The target is the iron-sulfur cluster co-chaperone HscB C-terminal domain-containing protein from Bacteroidota.

Target sequence: MNEFTDTNMGNYFELYEMPVSFHPDAAAVKQKFYALSKQFHPDRFAQAEESTKAEALQKAAMNNEAFKILGDPDKTMAYILRINHLLEEEEKYNLPPEFLMEMMELNEAVSDYEDDPDNTLFKNQAEQELSAQLDSWNNELAPLLSEFEKEGSGKDILIKIKDFYFRKKYLLRIRERLTTFASR

Starting nanobody, numbered sequentially along the chain: QVQLQESGGGSVQAGGSLKLSCAASGRTRPFITMGWFRQAPGQDREFVATITKGGGTNYADSVKGRFTISRDNAKNTGYLQMNSLKPEDTAVYYCAASDLYVEYNEDYFPYWGQGTQVTVSS

Predicted starting complex, target first:
């Protein structure tokens, strides 16, 4: 369901009867997916009224999407931000100056490797710098995720988490650039 | 001091072609990203195209298929080949460069040229 997604359908966490989490338990997600796939299979509703058949089909489609989203931490983060109206399609986002300074250093390390591709030290340095940035991202994000899960946490913490979503998006673009270059 | 200088602007009839160049001076290391932006009178400056040192490109939807961005890393020079020009392409075209990977966001470009006028008459 894509055109009329506001409404009383609930969200994927409600569908799976799980609390909102940026890292939903993978085994629980998988268990709910299989259970709902069986429960809402179209063949089980062949004798039902048209409104009941339509509801079952809608739930089956929602189940497939929920499994896809909640099985991927990056998609889960985007989803939580989106249902809280904090993420716009094709949004321009300005990253903090301190992060941009680190990105200039990372870009320089990748560029040094691109300028001298046979130099394994430059390749290793670029990969190590990218890994360190992803580790720093995880370490700085973790307390924000813990704070969000506390009762009374509000939109202010999600705004901070949104910043980390866009930081990782930038880092993943650099990873893609580095990976693509290395496979040449 | 790093400077960017655009050239190749001018007047052309609709359907015509122009090739813009952007030469960087004051630096020998190629930029991570070079880009082109444009500003028509009374409008905000808008993204046209970017190209990375490794050759990855991005284009605004309004110019896809008609414009081609390229670069020569040895000469530290960027190019914008503009084909099938339309009156709505009339603008001042600015070259920009960055040591960041940039897809379209002009705020990530610290270096800018002075601009070159492109005028497309019907």
């Amino acid at each position: 369901m894509n055109e009329f997604t506001d409404t009383n359908m609930g969200n994927y966490f409600e569908l799976y009867e799980m609390p909102v989490s940026f890292h939903p338990d993978a085994a629980a997600v998988k268990q709910k997916f299989y259970a709902l796939s069986k429960q809402f299979h179209p063949d089980r509703f062949a004798q039902a009224e048209e409104s009941t058949k339509a509801e079952a089909l809608q739930k089956a489609a929602m189940n497939n999407e929920a499994f896809k989203i909640l099985g991927d931490p990056d998609k889960t983060m985007a989803y939580i931000l989106r249902i809280n109206h904090l993420l716009e399609e094709e949004e321009k986002y300005n990253l903090p100056p301190e992060f941009l300074m680190e990105m200039m250093e990372l870009n320089e390390a990748v560029s040094d490797y691109e300028d001298d591709p046979d130099n394994t030290l430059f390749k290793n340095q670029a990969e190590q710098e990218l890994s360190a940035q992803l580790d720093s991202w995880n370490n700085e994000l973790a307390p924000l995720l813990s704070e969000f899960e506390k009762e009374g946490s509000g939109k202010d913490i999600l705004i901070k988490i949104k910043d980390f979503y866009f930081r990782k998006k930038y880092l993943l673009r650099i990873r893609e650039r580095l990976t693509t270059f290395a496979s040449r | 001091q790093v400077q960017l200088q655009e050239s190749g602007g001018g007047s052309v009839q609709a359907g015509g072609s122009l090739k813009l160049s952007c030469a960087a001076s004051g630096r020998t290391r190629p930029f991570i990203t070079m880009g082109w932006f444009r500003q028509a009178p009374g409008q905000d400056r808008e993204f046209v195209a970017t190209i990375t040192k490794g050759g990855g490109t991005n284009y605004a939807d309004s110019v896809k298929g008609r414009f081609t961005i390229s670069r020569d890393n040895a000469k530290n020079t960027g190019y914008l080949q503009m084909n099938s020009l339309k009156p709505e392409d009339t603008a001042v075209y600015y070259c920009a460069a960055s040591d960041l990977y940039v897809e379209y966001n002009e705020d990530y470009f610290p270096y800018w040229g002075q601009g070159t006028q492109v005028t497309v008459s019907s």

The structures and effects that follow are computed by a structural model, so they are plausible but have not been checked by experiment.

The first variant makes the replacement D107I in the binder's CDR3, and it ranks worse than the starting design, which remains the baseline. The aspartate hydrogen-bonds to N94 in a target loop, something an isoleucine side chain cannot do. That loss may contribute, but the model cannot place the variant reliably, so its contacts are unknown.

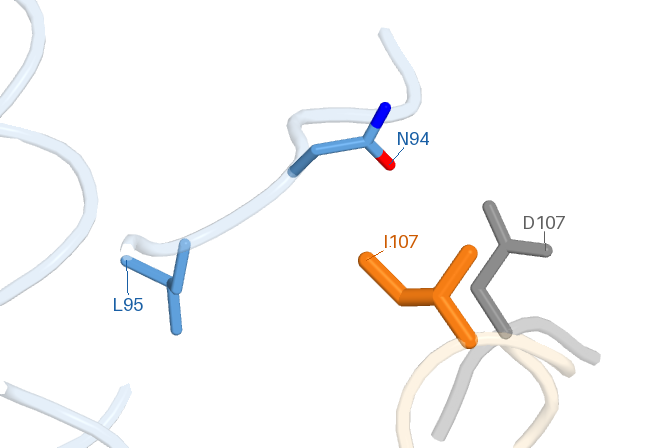
D107I beside target N94 and L95, with the old side chain in gray, the new one in orange and target residues in blue. In every panel, a dashed line is a polar contact in that particular model; some don't hold up in repeat predictions, and the text doesn't count them.

Y104L, also in CDR3, is predicted to weaken binding. The tyrosine lies against target K92, and an aromatic ring is a good partner for lysine's long side chain. Leucine keeps the hydrophobicity but gives up the flat face, and no dependable complex emerges.

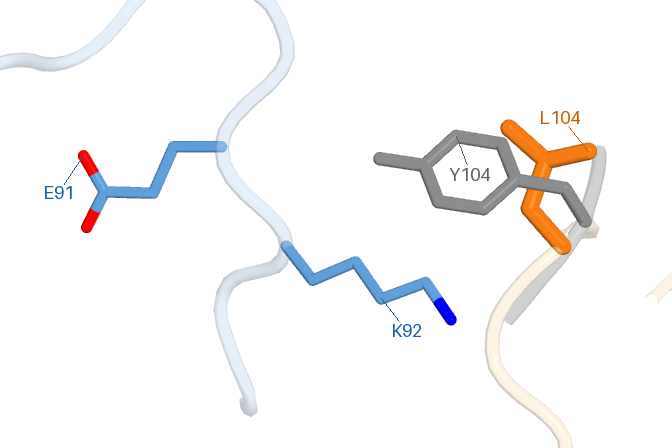
Y104L laid onto the baseline pose, near target E91 and K92.

Pairing G54A in CDR2 with E103R in CDR3 gives a variant that ranks worse. The binder's G54 has no lasting contact with the target, whereas its E103 rests against target R173 and forms a salt bridge with it. Putting one arginine opposite another is a plausible liability, though the pose is uncertain and the replacements cannot be judged separately.

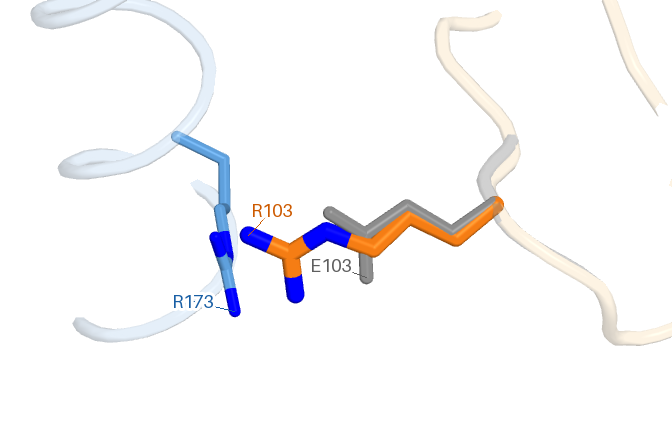
E103R overlaid on the baseline pose, with target R173.

R29Y in CDR1 and Y101F in CDR3 together weaken predicted binding, and the model settles on no clear arrangement. The binder's R29 forms salt bridges with target E108 and D112, which a neutral tyrosine cannot reproduce. Its Y101 leans on target R173 and makes backbone hydrogen bonds to N107 and Y170, all of which phenylalanine could in principle keep. The lost charge is therefore the likelier cause, although this variant does not isolate it.

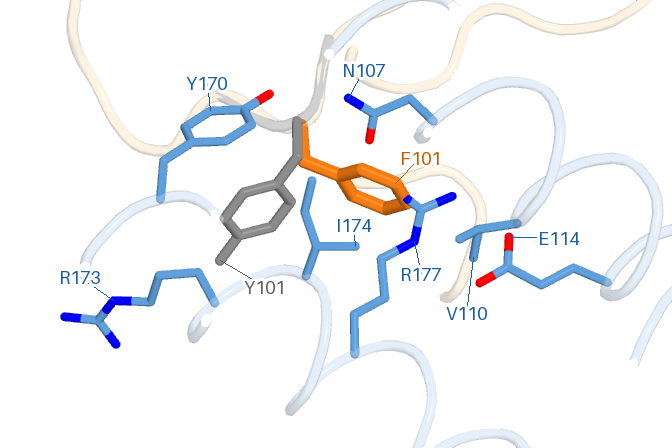
Y101F laid onto the baseline pose, among target N107, V110, E114, Y170, R173, I174 and R177.

The variant carrying E103V and Y104A ranks worse. These neighboring replacements remove both the carboxylate that pairs with target R173 and the ring that covers target K92. Small nonpolar side chains seem poorly suited to either job, but without a trustworthy pose their shares of the decline are unknown.

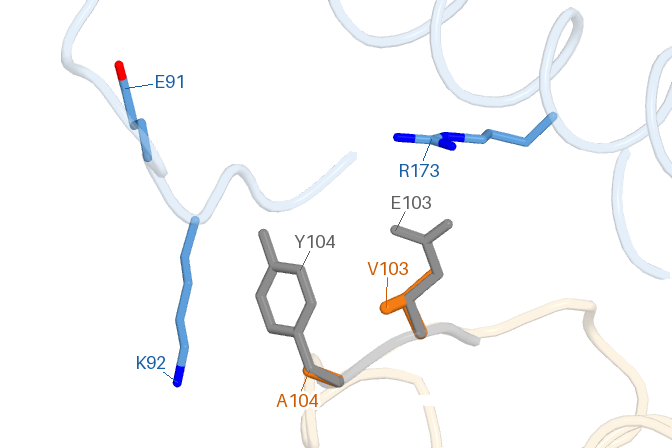
E103V and Y104A overlaid on the baseline pose, with target E91, K92 and R173.

With Y104P, binding is predicted to weaken. Proline takes away the aromatic surface next to target K92 and also restricts the CDR3 backbone. Either effect could matter, since the prediction is too uncertain to show what the loop does.

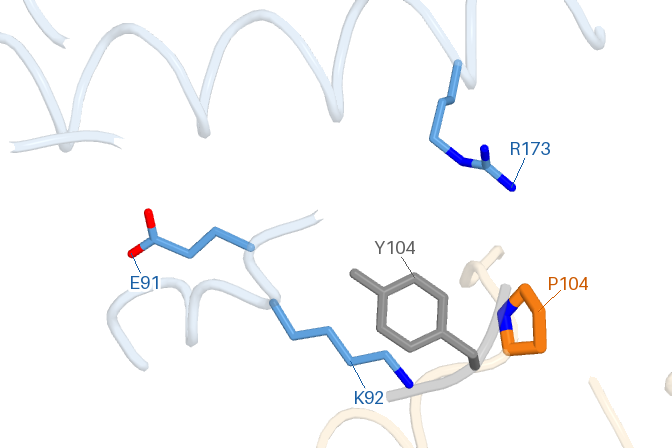
Y104P with target E91, K92 and R173.

G54W ranks worse than the baseline. The binder's glycine holds no persistent target contact, so there is no direct interaction to lose, yet the variant has no well-defined placement. Tryptophan may simply be too bulky for this spot in CDR2.

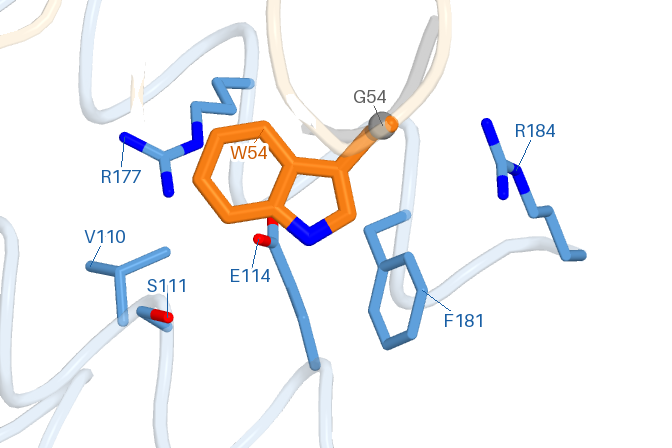
G54W laid onto the baseline pose, near target V110, S111, E114, R177, F181 and R184.

The CDR3 replacement Y108R is predicted to weaken binding. This tyrosine hydrogen-bonds to the backbone of target Y93 and L95 while resting on target L100. Arginine can donate hydrogen bonds, but it is flexible and charged, and probably a poor substitute for a rigid ring beside a leucine. The modelled complex is unreliable.

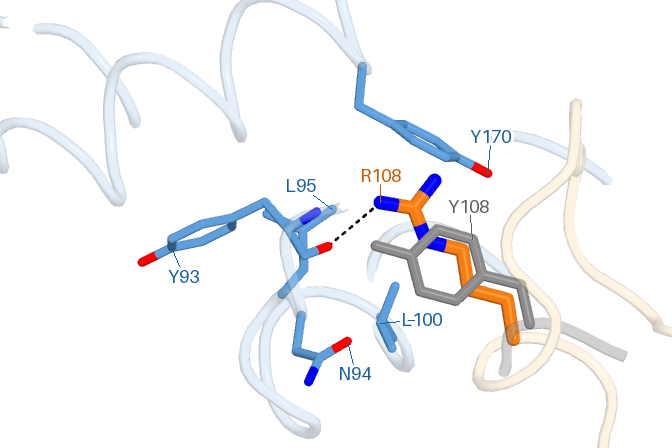
Y108R with target Y93, N94, L95, L100 and Y170.

Combining R29H with E103Y produces a variant that ranks worse. Histidine is shorter than arginine and mostly neutral, so it is unlikely to sustain the salt bridges to target E108 and D112. Tyrosine likewise lacks the charge that pairs with target R173. No convincing pose results, and either replacement could be responsible.

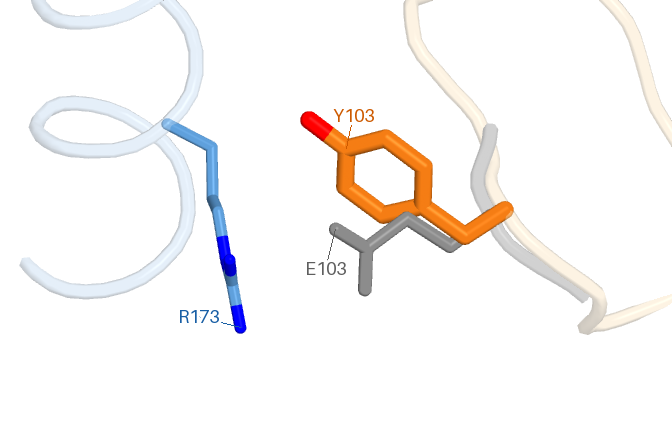
E103Y overlaid on the baseline pose, with target R173.

Y101D is predicted to strengthen binding, and it becomes the baseline. The backbone hydrogen bonds to target N107 and Y170 survive. Where tyrosine only leaned on target R173, aspartate forms salt bridges with both R173 and R177 and sits snugly against I174 and R177. Matching the charge of this basic patch probably explains the gain.

Other contacts shift too. The binder's R29 gains a salt bridge to target D115, its I32 meets target S111, and its L100 trades target M103 for N107. The hydrogen bonds from binder D107 to target N94 and from binder Y108 to the target Y93 backbone disappear, so a variant can rank better while giving up some interactions.

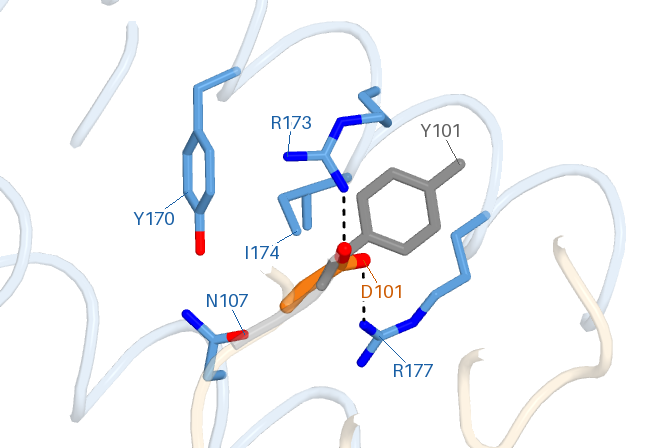
Y101D with target N107, Y170, R173, I174 and R177.

Adding N105F in CDR3 makes the design rank far better, and this replacement is carried forward as well. The asparagine offered a hydrogen bond to target N94, while phenylalanine spreads across target K92, Y93 and N94. The binder's Y108 also picks up a hydrogen bond to N94. Covering this loop with a broad ring appears to be worth much more than the original polar contact, perhaps especially when another residue supplies a partner for N94.

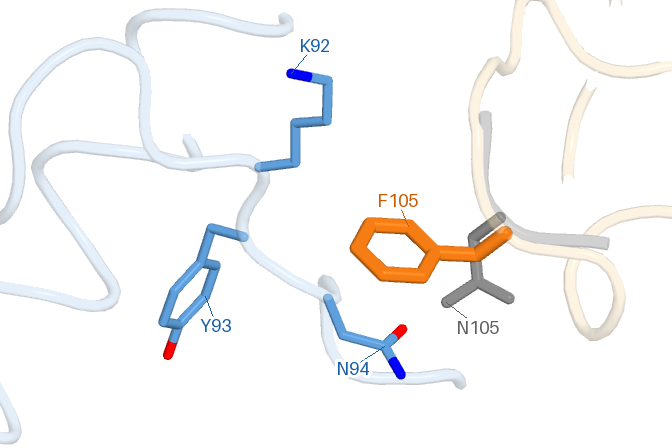
N105F against target K92, Y93 and N94.

I32P, in CDR1, ranks worse than this new baseline. Isoleucine fits against N107 and S111 on a target helix, but proline only grazes S111. The binder's D101 also loses its close fit against target R177. The longer side chain probably fills space that proline leaves open, and a change in backbone shape may add to the cost.

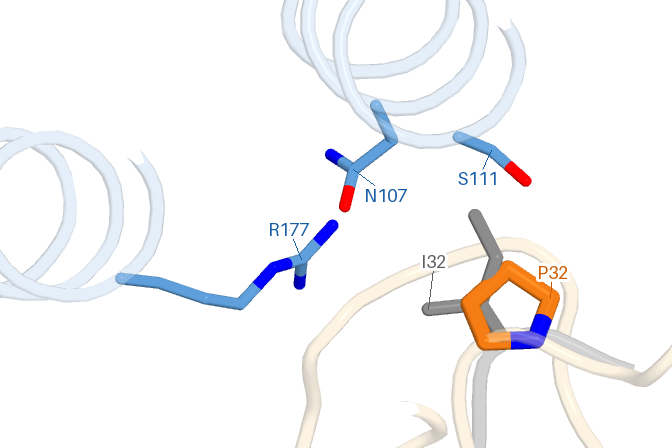
I32P with target N107, S111 and R177.

For V102T in CDR3, the prediction is much weaker binding. Valine makes only light contact with target L100 and R173, and the similarly shaped threonine keeps just the touch on R173. Elsewhere, binder L100 leaves target N107, and binder D61 comes near the like-charged target E90. These modest shifts do not fully explain so large a drop. A polar hydroxyl may unsettle a position that helps shape the loop.

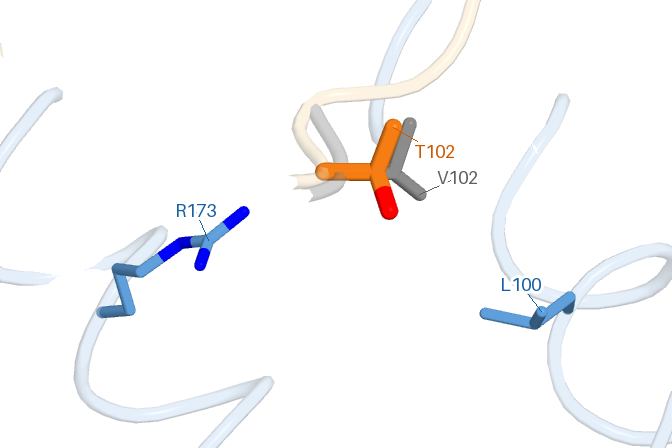
V102T with target L100 and R173.

Y108L ranks far worse, and the model can no longer position the binder with confidence. In the baseline, the tyrosine hydrogen-bonds to target N94 and the L95 backbone and lies on target L100. Leucine offers a hydrophobic surface but no side-chain hydrogen bonds. Taken with Y108R, this suggests that the site favors the combination of ring and hydroxyl.

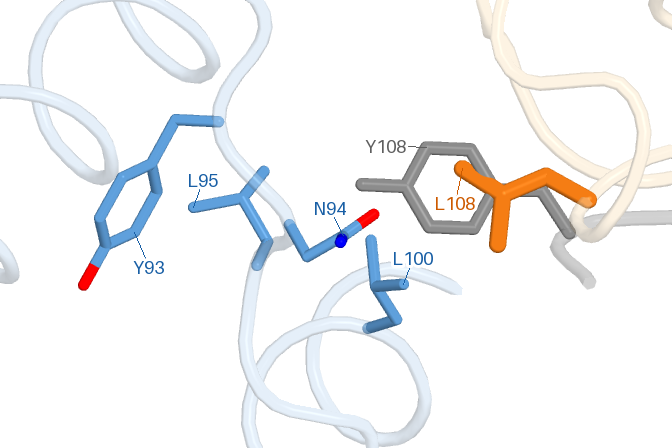
Y108L with target Y93, N94, L95 and L100.

G54V and E103D together are predicted to strengthen binding, and both join the baseline. Valine nestles against target E114 and F181, where glycine had no stable contact. Aspartate keeps the salt bridge to target R173, though it loses glutamate's close packing there, and binder L100 regains target M103.

The new CDR2 contact is an appealing explanation, but neither replacement is tested alone. The earlier variants, made on a different baseline, are consistent with binder position 54 accepting moderate bulk and position 103 preferring an acid.

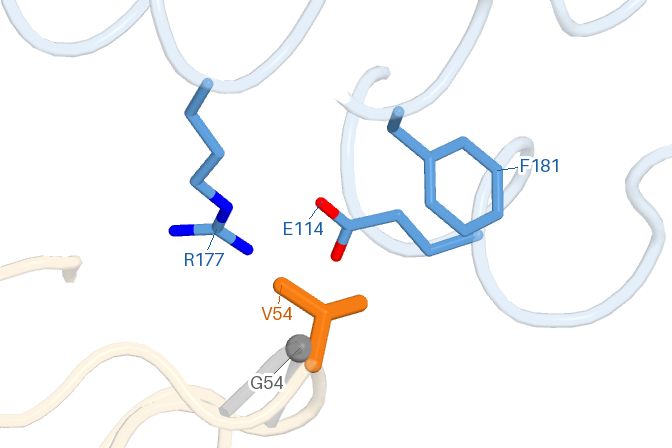
G54V with target E114, R177 and F181.

Y104S ranks worse. Serine only brushes target K92, which the tyrosine ring covered, and binder Y108 loses a hydrogen bond to the target Y93 backbone that has re-formed in the baseline. A new backbone hydrogen bond between binder D101 and target R173 does not make up the difference. Keeping a hydroxyl without the ring seems to be insufficient.

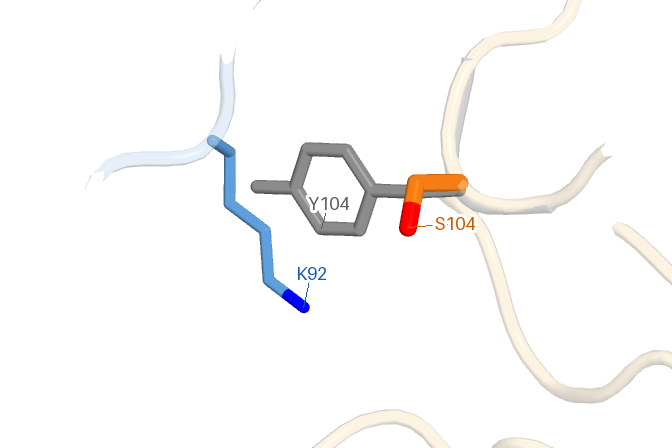
Y104S beside target K92.

The CDR3 pair L100I and Y104I is predicted to weaken binding sharply. The binder's L100 contacts target L100, M103, M104 and N107, and isoleucine keeps all but M103. Binder I104 still lies against target K92, while binder Y108 again loses its bond to the Y93 backbone. Branching close to the backbone may fit this loop poorly, but the contact changes are small for such a decline, and neither replacement can be singled out.

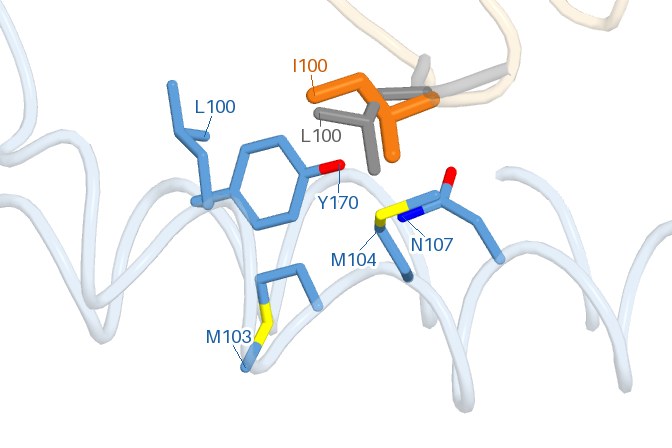
L100I with target L100, M103, M104, N107 and Y170.

With T52S in CDR2 and F105V in CDR3, the design ranks far worse. Threonine's faint contact with target R177 vanishes with serine. Valine retains only a glancing touch on target N94, where phenylalanine covered K92 through N94, and binder Y108 loses its hydrogen bond to N94. New backbone-mediated hydrogen bonds, from binder V102 to target R173 and from binder Y104 to target Y93, do not compensate. Given the effect of N105F alone, losing the ring is probably the main cost, although T52S may contribute.

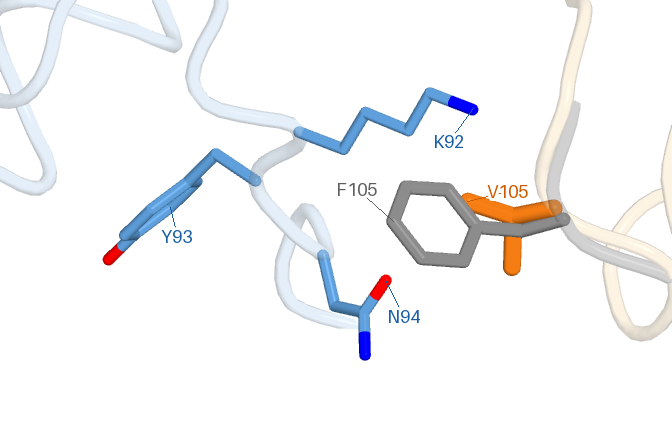
F105V with target K92, Y93 and N94.

The best design overall carries G54V, Y101D, E103D and N105F. It ranks far better than the starting nanobody, and its interface is predicted with confidence.

Final sequence: QVQLQESGGGSVQAGGSLKLSCAASGRTRPFITMGWFRQAPGQDREFVATITKVGGTNYADSVKGRFTISRDNAKNTGYLQMNSLKPEDTAVYYCAASDLDVDYFEDYFPYWGQGTQVTVSS

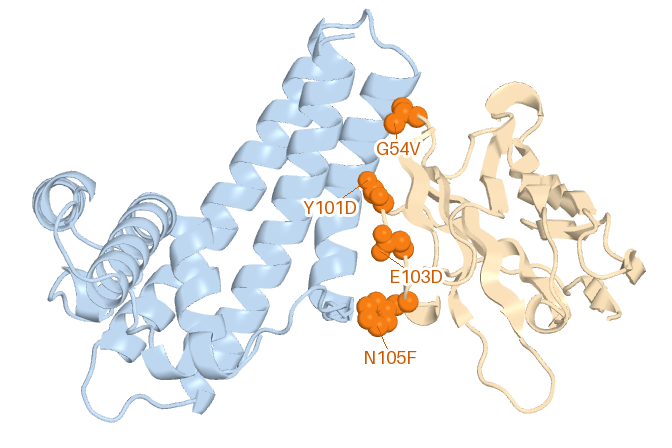
The whole final complex, with the target in pale blue, the binder in pale orange and side chains that differ from the start as orange spheres.

Against this target, the predictions favor aromatic side chains along the loop from K92 to L95. The binder's Y104 covers K92, its F105 spans K92 through N94, and its Y108 hydrogen-bonds to the loop while resting on target L100. Every variant that removes one of these rings ranks worse.

On the helices, the predictions favor complementary charge. Acids at binder positions 101 and 103 meet target R173, with D101 also reaching R177 and keeping backbone hydrogen bonds to N107 and Y170. The binder's R29 and K53 face the acidic side, where R29 pairs with target D112 and D115, K53 pairs with D115, and both hydrogen-bond to S111. The support for R29 comes from paired replacements, and K53 is never varied.

Medium-sized nonpolar residues complete the predicted fit, with binder L100 against target L100, M103, M104 and N107, binder I32 against N107 and S111, and binder V54 against E114 and F181. The binder's V102 is worth keeping despite its slight contact. The predictions argue against proline at binder position 32 or 104, tryptophan at 54, threonine at 102 and isoleucine at 107, and, less directly, against removing or reversing the charges at 29 and 103.